Fitting a nanobody to the acidic edge of a YdhG-like domain

The chemical problem at this site was how to grip a surface rich in glutamates and exposed backbone. On the target, a YdhG-like domain-containing protein from Bacteroidota, a helix runs through a proline-containing loop into an acidic strand. Polar groups there give up water when covered, so a binder has to offer them new partners while fitting the nonpolar surface between them.

The target sequence: MKNEKKNIQNVDDYLATLTPDQQRHLEKIRELVLSASPELEEGLNYSTPAYRTNGKLVVGIAAAKRHTGFYVMSEAVMNQFKDRLMEYELAKTSFSIPLDKVPSAELVKQIVLARTTENSNGKSKSTSK

The starting nanobody: QVQLQESGGGLVQAGGSLRLSCAASGTGFSRYNMGWYRQAPGKQREWVAGITPSGSTAYADFVKGRFTISRDNAKNTVFLQMNSLKPEDTAVYYCNRMTWDRNGNYGPWGKGTQVTVSS

Co-folded model of the target and the binder:
């Protein structure tokens, strides 16, 4: 019964909607993301887990049938890490992590830090006039 | 529901120290990044420090090595040791899970604990 879970308030609620395999995999990726920076704030964006610093989105994750999607949200950062992401299926601003793989903590940390730096330097300046 | 109770504030001379505590009620606190925030009169609330469940920490630039965040997951408690206090540290200090709600808002907030640093 999923009617009580229509009112998803947080990432724990989101996890409760998943199959056991999806939940286990997404929990591993969630832990990698949170471990990447004590500055990360966790919540939902379009009903899926997302991570911010200073109110700006950094990365997101979402369960799919046979993978966890990792949303980098930046074409520039995706290009910066392209050689290290070659084992994954890539889109313009995301990559897919199969249920039988888990990226290294260092890779996830570097992606999070690159996005946080990008938010501080380039794109945030266009709104501060 | 999560309830937060900050304590340990007070009046202190510049250069002094205070240790803030935050007791949290509710389940799951050990799984979240926890933060300290502060708000001076007429200013926006600002992040001071954060800590992961495993104990990794980060600090706002204005801390400059003067504050230390720590946690006791068994007691659902977060601490902020504040040393070398300056008058500009005067504020109400709040703790919280580093999460936002469905509307994108942070909170709920406790009452906070007042820190006043005299020169």
């Amino acid at each position: 019964m999923k009617n009580e879970k229509k009112n998803i308030q947080n990432v724990d609620d989101y996890l409760a909607t998943l199959t056991p395999d999806q939940q286990r995999h997404l929990e591993k990726i969630r832990e990698l993301v949170l471990s990447a920076s004590p500055e990360l704030e966790e919540g939902l964006n379009y009903s899926t887990p997302a991570y911010r610093t200073n109110g700006k989105l950094v990365v997101g994750i979402a369960a799919a049938k046979r993978h966890t999607g990792f949303y980098v949200m930046s074409e520039a950062v995706m290009n910066q890490f392209k050689d290290r992401l070659m084992e994954y299926e890539l889109a313009k601003t995301s990559f897919s992590i199969p249920l039988d793989k888990v990226p290294s903590a260092e890779l996830v940390k570097q992606i999070v830090l690159a996005r946080t730096t990008e938010n501080s330097n380039g794109k945030s300046k266009s709104t501060s006039k | 529901q999560v309830q937060l109770q900050e304590s340990g504030g007070g009046l202190v001379q510049a250069g002094g120290s205070l240790r803030l505590s935050c007791a949290a009620s509710g389940t799951g606190f050990s799984r979240y990044n926890m933060g300290w925030y502060r708000q001076a009169p007429g200013k926006q609330r600002e992040w001071v420090a954060g800590i992961t469940p495993s104990g990794s920490t980060a600090y706002a630039d204005f801390v400059k090595g003067r504050f230390t965040i720590s946690r006791d997951n068994a007691k659902n408690t977060v601490f902020l040791q504040m040393n070398s206090l300056k008058p500009e540290d005067t504020a109400v200090y709040y703790c919280n899970r580093m999460t936002w709600d469905r509307n994108g808002n942070y909170g709920p907030w406790g009452k906070g604990t007042q820190v006043t640093v005299s020169s």

All structures and binding effects described here came from computer prediction, not from experiments. Numbering runs sequentially along each chain rather than by an antibody scheme.

At the start, CDR1 lay against the target's helices, CDR2 covered target P38, and CDR3 paired backbone to backbone with target E42. Each candidate was made from, and compared with, the best design so far, called the parent.

The first candidate changed Y to V at position 32 in CDR1, and predicted affinity was higher. The tyrosine had hydrogen-bonded to target D12, whereas valine only grazed target R30, L34 and E42. A backbone bond from binder G104 to target R52 also disappeared. These losses do not explain a gain, though a smaller side chain may have let the loop settle more comfortably. This became the parent.

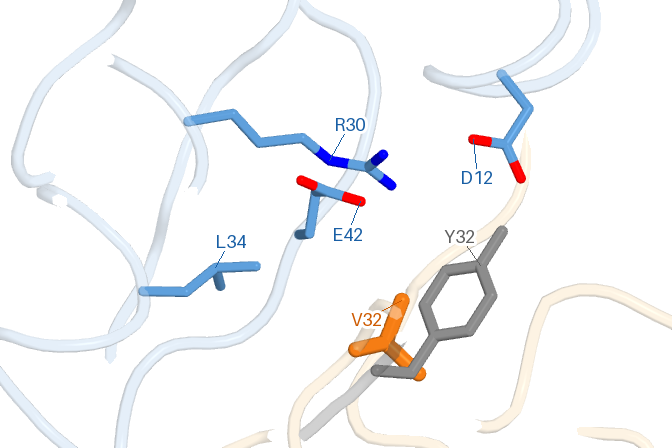
Y to V at position 32 beside target D12, R30, L34 and E42, with the old side chain gray, the new one orange and target residues blue. These views use one predicted model apiece and draw its polar contacts as dashes; the description keeps to bonds found in a majority of the models.

Next came R to G at position 31 in CDR1 with G to D at 50 in CDR2, a pair predicted to destabilize the complex severely. No reliable binding arrangement emerged. Removing the arginine should have relieved repulsion from target R30, but glycine could loosen the loop. Aspartate, meanwhile, put a charge where glycine had just brushed target P38. Either might have been responsible, and both were dropped.

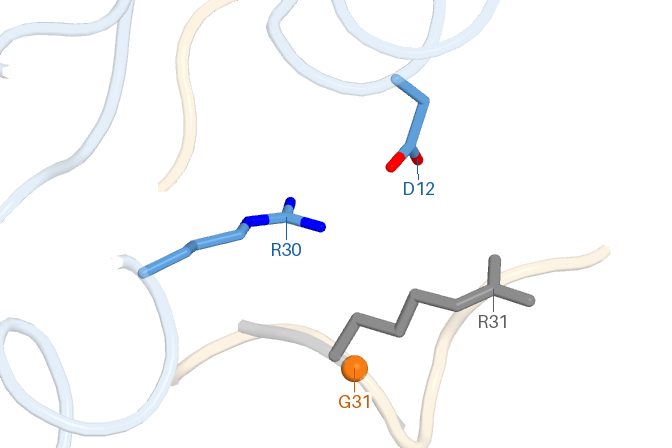
R to G at position 31, laid onto the parent's pose, with target D12 and R30.

Changing R to A at 31 and N to G at 33, both in CDR1, was expected to hurt badly. The nanobody again could not be placed with confidence. N33 had hydrogen-bonded to the backbone of target S37 and L40, which glycine has no side chain to reach. That loss was a plausible cause, although it could not be separated from the loss of R31.

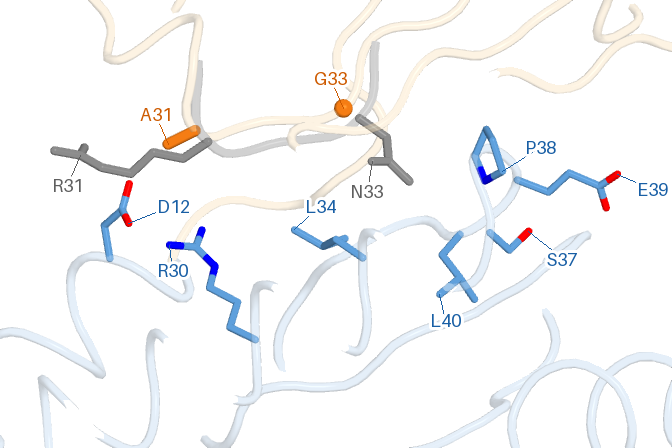
N to G at 33 and R to A at 31, laid onto the parent's pose, with target D12, R30, L34 and S37 to L40.

With M to Q at position 98 in CDR3, predicted affinity was essentially unchanged. Methionine had rested against target E39 and E41. Glutamine kept the E41 contact and the backbone pairing with E42, and added hydrogen bonds to the backbone of target P38 and L40. Those bonds perhaps only repaid the cost of stripping water from the amide. The parent was retained.

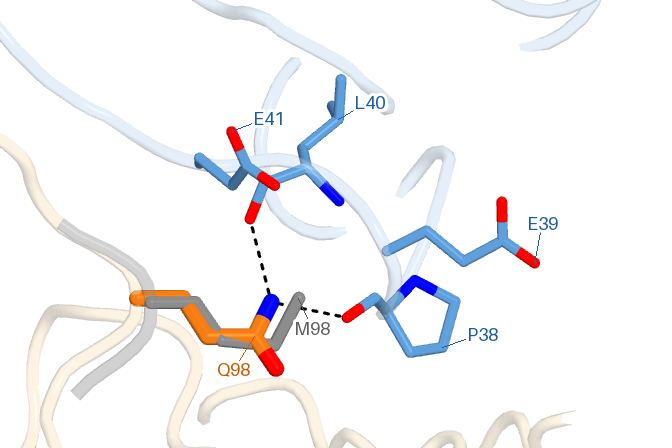
M to Q at position 98, with target P38, E39, L40 and E41.

Predicted affinity was far lower for G to L at 28 in CDR1 combined with G to D at 50. G28 had made only a glancing contact with target D12, and the candidate had no dependable placement. Aspartate at 50 had now appeared in two such cases, suggesting a poor fit near target P38 and the acidic E39, though it was never tested alone.

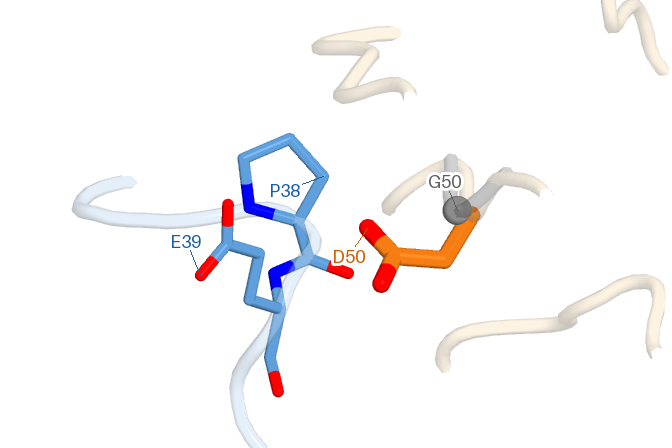
G to D at position 50, laid onto the parent's pose, with target P38 and E39.

The substitutions T to S at 52 in CDR2 and Y to P at 106 in CDR3 were together predicted to stabilize the complex. Threonine had pressed on target P38, while serine lightly touched L34, S35 and P38. Proline gave up the tyrosine's packing and hydrogen bond with target E41. Elsewhere, binder N33 gained contact with P38, binder P53 settled on L34, and binder S54 hydrogen-bonded to S35. A closer fit of CDR2 may have outweighed the loss, but neither substitution could be credited individually. Both passed into the new parent.

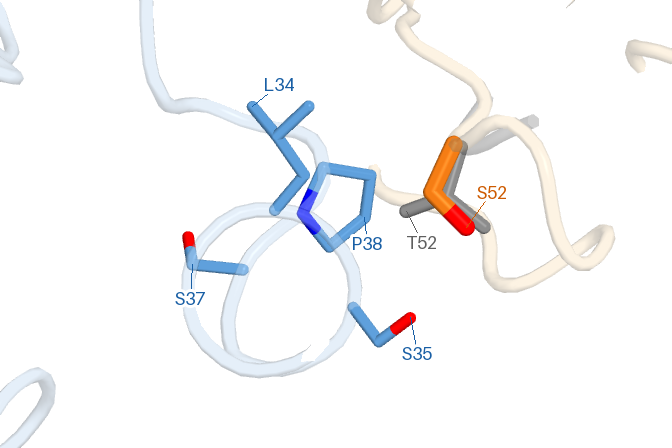
T to S at position 52, with target L34, S35, S37 and P38.

A candidate with N to S at 33 and G to R at 50 was expected to hurt considerably. Serine lost the asparagine's bonds to the backbone of target S37 and L40 and kept only a faint touch on L34. Arginine bonded to the L34 backbone, and binder S54 switched from target S35 to E31. The new contacts apparently could not replace the old grip on the loop, so the parent stood.

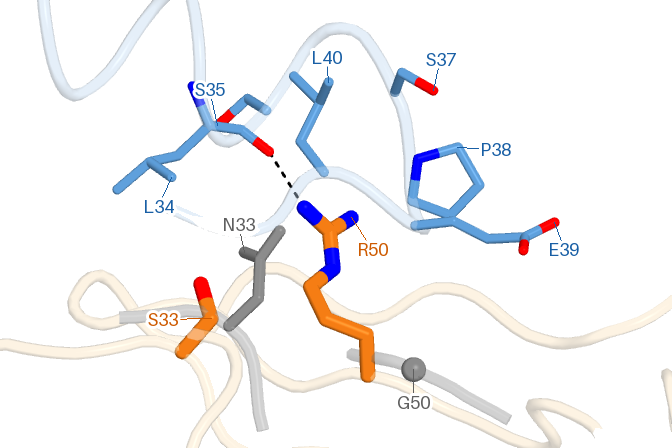
N to S at 33 and G to R at 50, with target L34, S35 and S37 to L40.

Within CDR2, P to S at 53 plus S to N at 56 gave much lower predicted affinity. Asparagine made more contact than the serine it replaced, bonding to the backbone of target S35 and lying against P38. However, position 53 lost its packing on target L34, and binder N33 lost P38. Proline's nonpolar, rigid ring may have been worth more than the added bond.

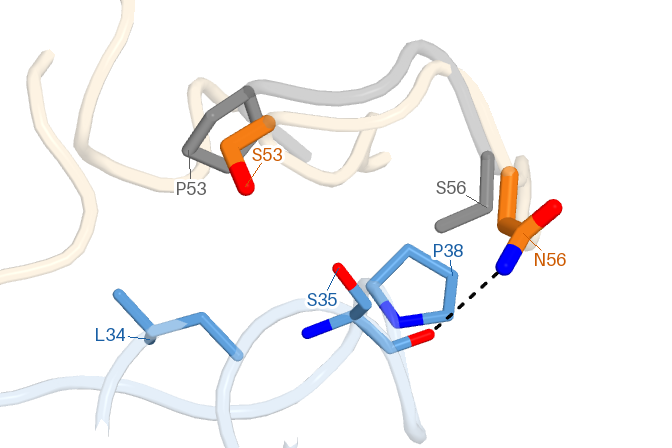
S to N at 56 and P to S at 53, with target L34, S35 and P38.

M to K at position 98 was predicted to leave the complex about as stable as before. Lysine formed a salt bridge with target E41, bonded to the E39 backbone and preserved the pairing with E42. As with glutamine, extra polar contacts brought no net gain, possibly because burying a charge has its own price. Methionine stayed.

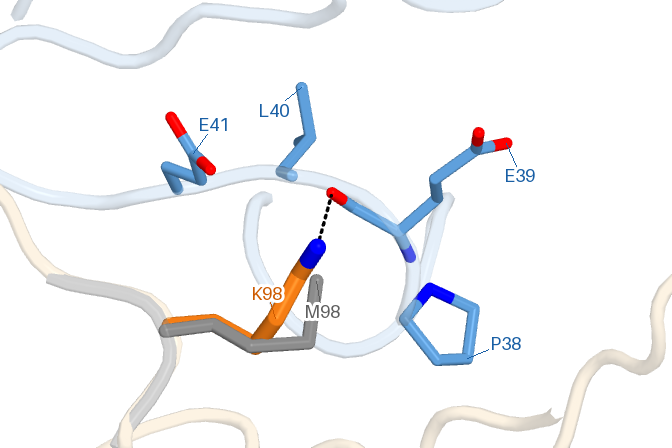
M to K at position 98, with target P38, E39, L40 and E41.

Combining A to R at 58 in CDR2 with W to E at 100 in CDR3 was predicted to destabilize the complex greatly. No trustworthy pose remained. The tryptophan had spread across target E41 to L44, A50 to R52 and L57. Glutamate could hardly fill that space and would bring negative charge to an acidic strand. Arginine may also have crowded target P38 and E39, where alanine had fitted.

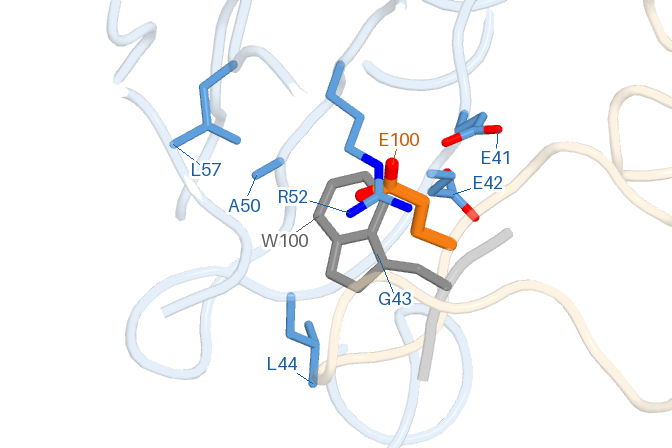
W to E at position 100, laid onto the parent's pose, with target E41 to L44, A50, R52 and L57.

For V to I at 32 with G to R at 50, predicted affinity fell steeply. Isoleucine made the same light contacts as valine. Arginine leaned on target P38, while binder N33 lost both that contact and its bonds to target S37 and L40, bonding to the L34 backbone instead. This suggested that bulk at 50 displaced the loop from N33, although isoleucine's share was unknown.

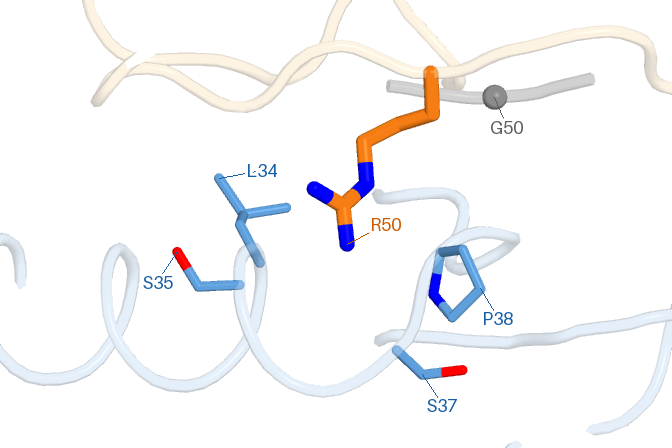
G to R at position 50, with target L34, S35, S37 and P38.

D to N at position 101 in CDR3 was expected neither to help nor to hurt. Neither side chain kept a stable contact with the target, so removing this charge seemed to matter little. It was not carried forward.

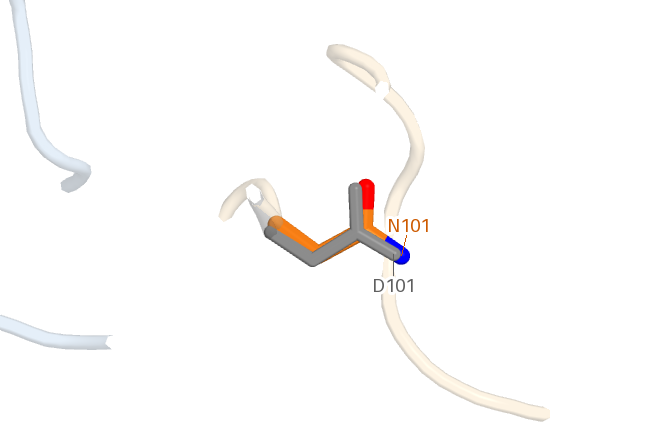
D to N at position 101, with no target residue near enough to draw.

On its own, M to P at 98 sharply lowered predicted affinity. Proline lay against target L40 and E41 instead of E39 and E41, and the backbone bond with E42 survived, so the contacts explained little. Since glutamine and lysine were tolerated, the ring's restriction of the CDR3 backbone was a reasonable suspect.

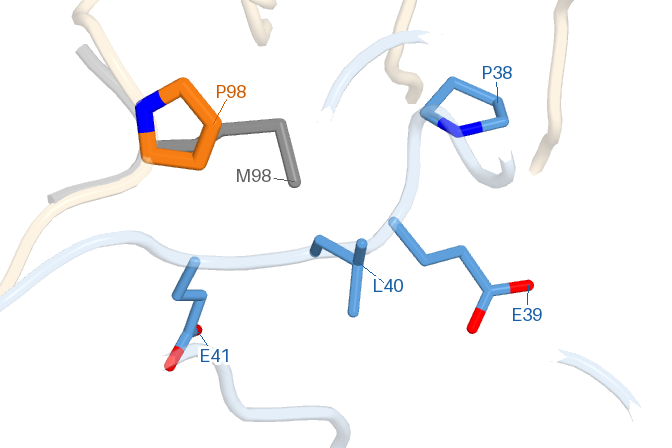
M to P at position 98, with target P38, E39, L40 and E41.

The adjacent CDR3 substitutions T to N at 99 and W to S at 100 were expected to do major harm. The model found no convincing complex. Threonine had packed against target E42, and serine could cover little of the tryptophan's footprint. Both candidates lacking W100 had lost a defined pose, though each carried a second change.

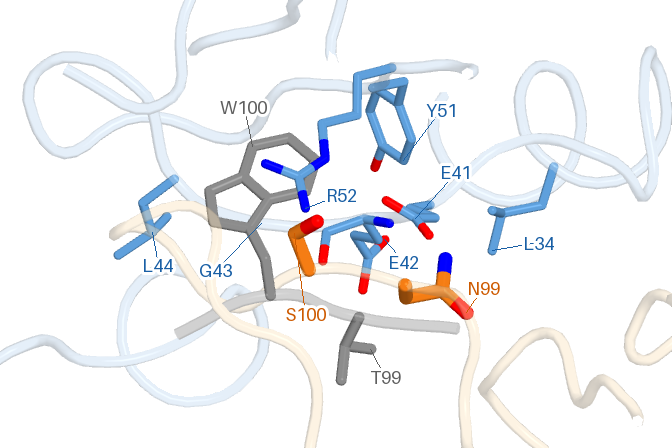
W to S at 100 and T to N at 99, laid onto the parent's pose, with target L34, E41 to L44, Y51 and R52.

I to M at 51 in CDR2, paired with T to N at 99, was also predicted to be strongly destabilizing. Position 51 only skimmed target P38 either way, while asparagine weakened the contact with target E42. That seemed a small change for so large an effect. Losing two beta-branched residues may have disturbed the nanobody's own conformation. The parent was kept.

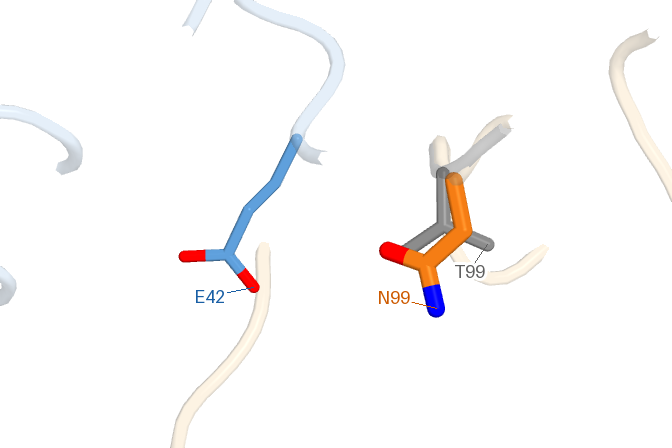
T to N at position 99, with target E42.

M to Q at 98 together with P to L at 106 was expected to help. Glutamine hydrogen-bonded to the backbone of target P38, E39 and L40, and leucine packed on target E41, where proline had made no lasting contact. Glutamine alone had been neutral in an earlier parent, which hinted at leucine or the combination, but leucine was never tested separately. Both were kept.

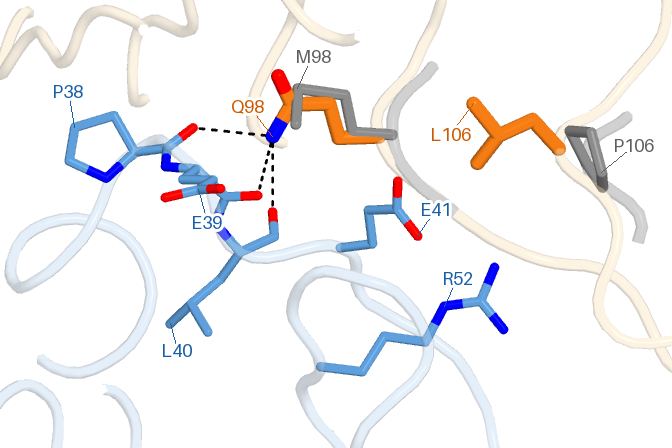
M to Q at 98 and P to L at 106, with target P38 to E41 and R52.

That candidate was the best overall. It differed from the start by V32, S52, Q98 and L106, with a confidently modelled interface and far higher predicted affinity.

Its sequence: QVQLQESGGGLVQAGGSLRLSCAASGTGFSRVNMGWYRQAPGKQREWVAGISPSGSTAYADFVKGRFTISRDNAKNTVFLQMNSLKPEDTAVYYCNRQTWDRNGNLGPWGKGTQVTVSS

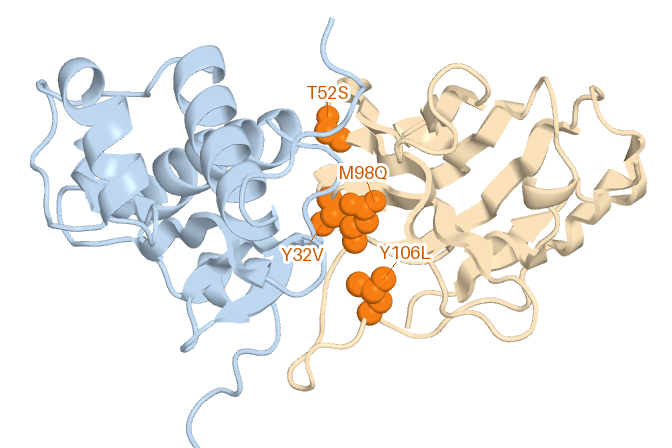
The whole final complex, with the target pale blue, the binder pale orange and side chains that differ from the start as orange spheres.

For this target, the predictions favored a CDR3 paired with the backbone of target E42, with threonine at 99 and a broad aromatic side chain at 100 reaching across to target R52 and L57. They favored asparagine at binder 33 to satisfy the loop backbone, proline at 53 against target L34, and serine at 54 bonded to target S35. Valine was preferred to tyrosine at 32. Serine at 52 and leucine at 106, the latter against target E41, were supported only in combinations, and position 98 accepted long, flexible side chains.

The clearest thing to avoid was proline at 98. Paired substitutions also argued against charge or bulk at 50 and against replacing N33, T99 or W100. Despite the site's acidity, an added salt bridge brought no predicted advantage, and the models seemed to reward close fit more than added charge.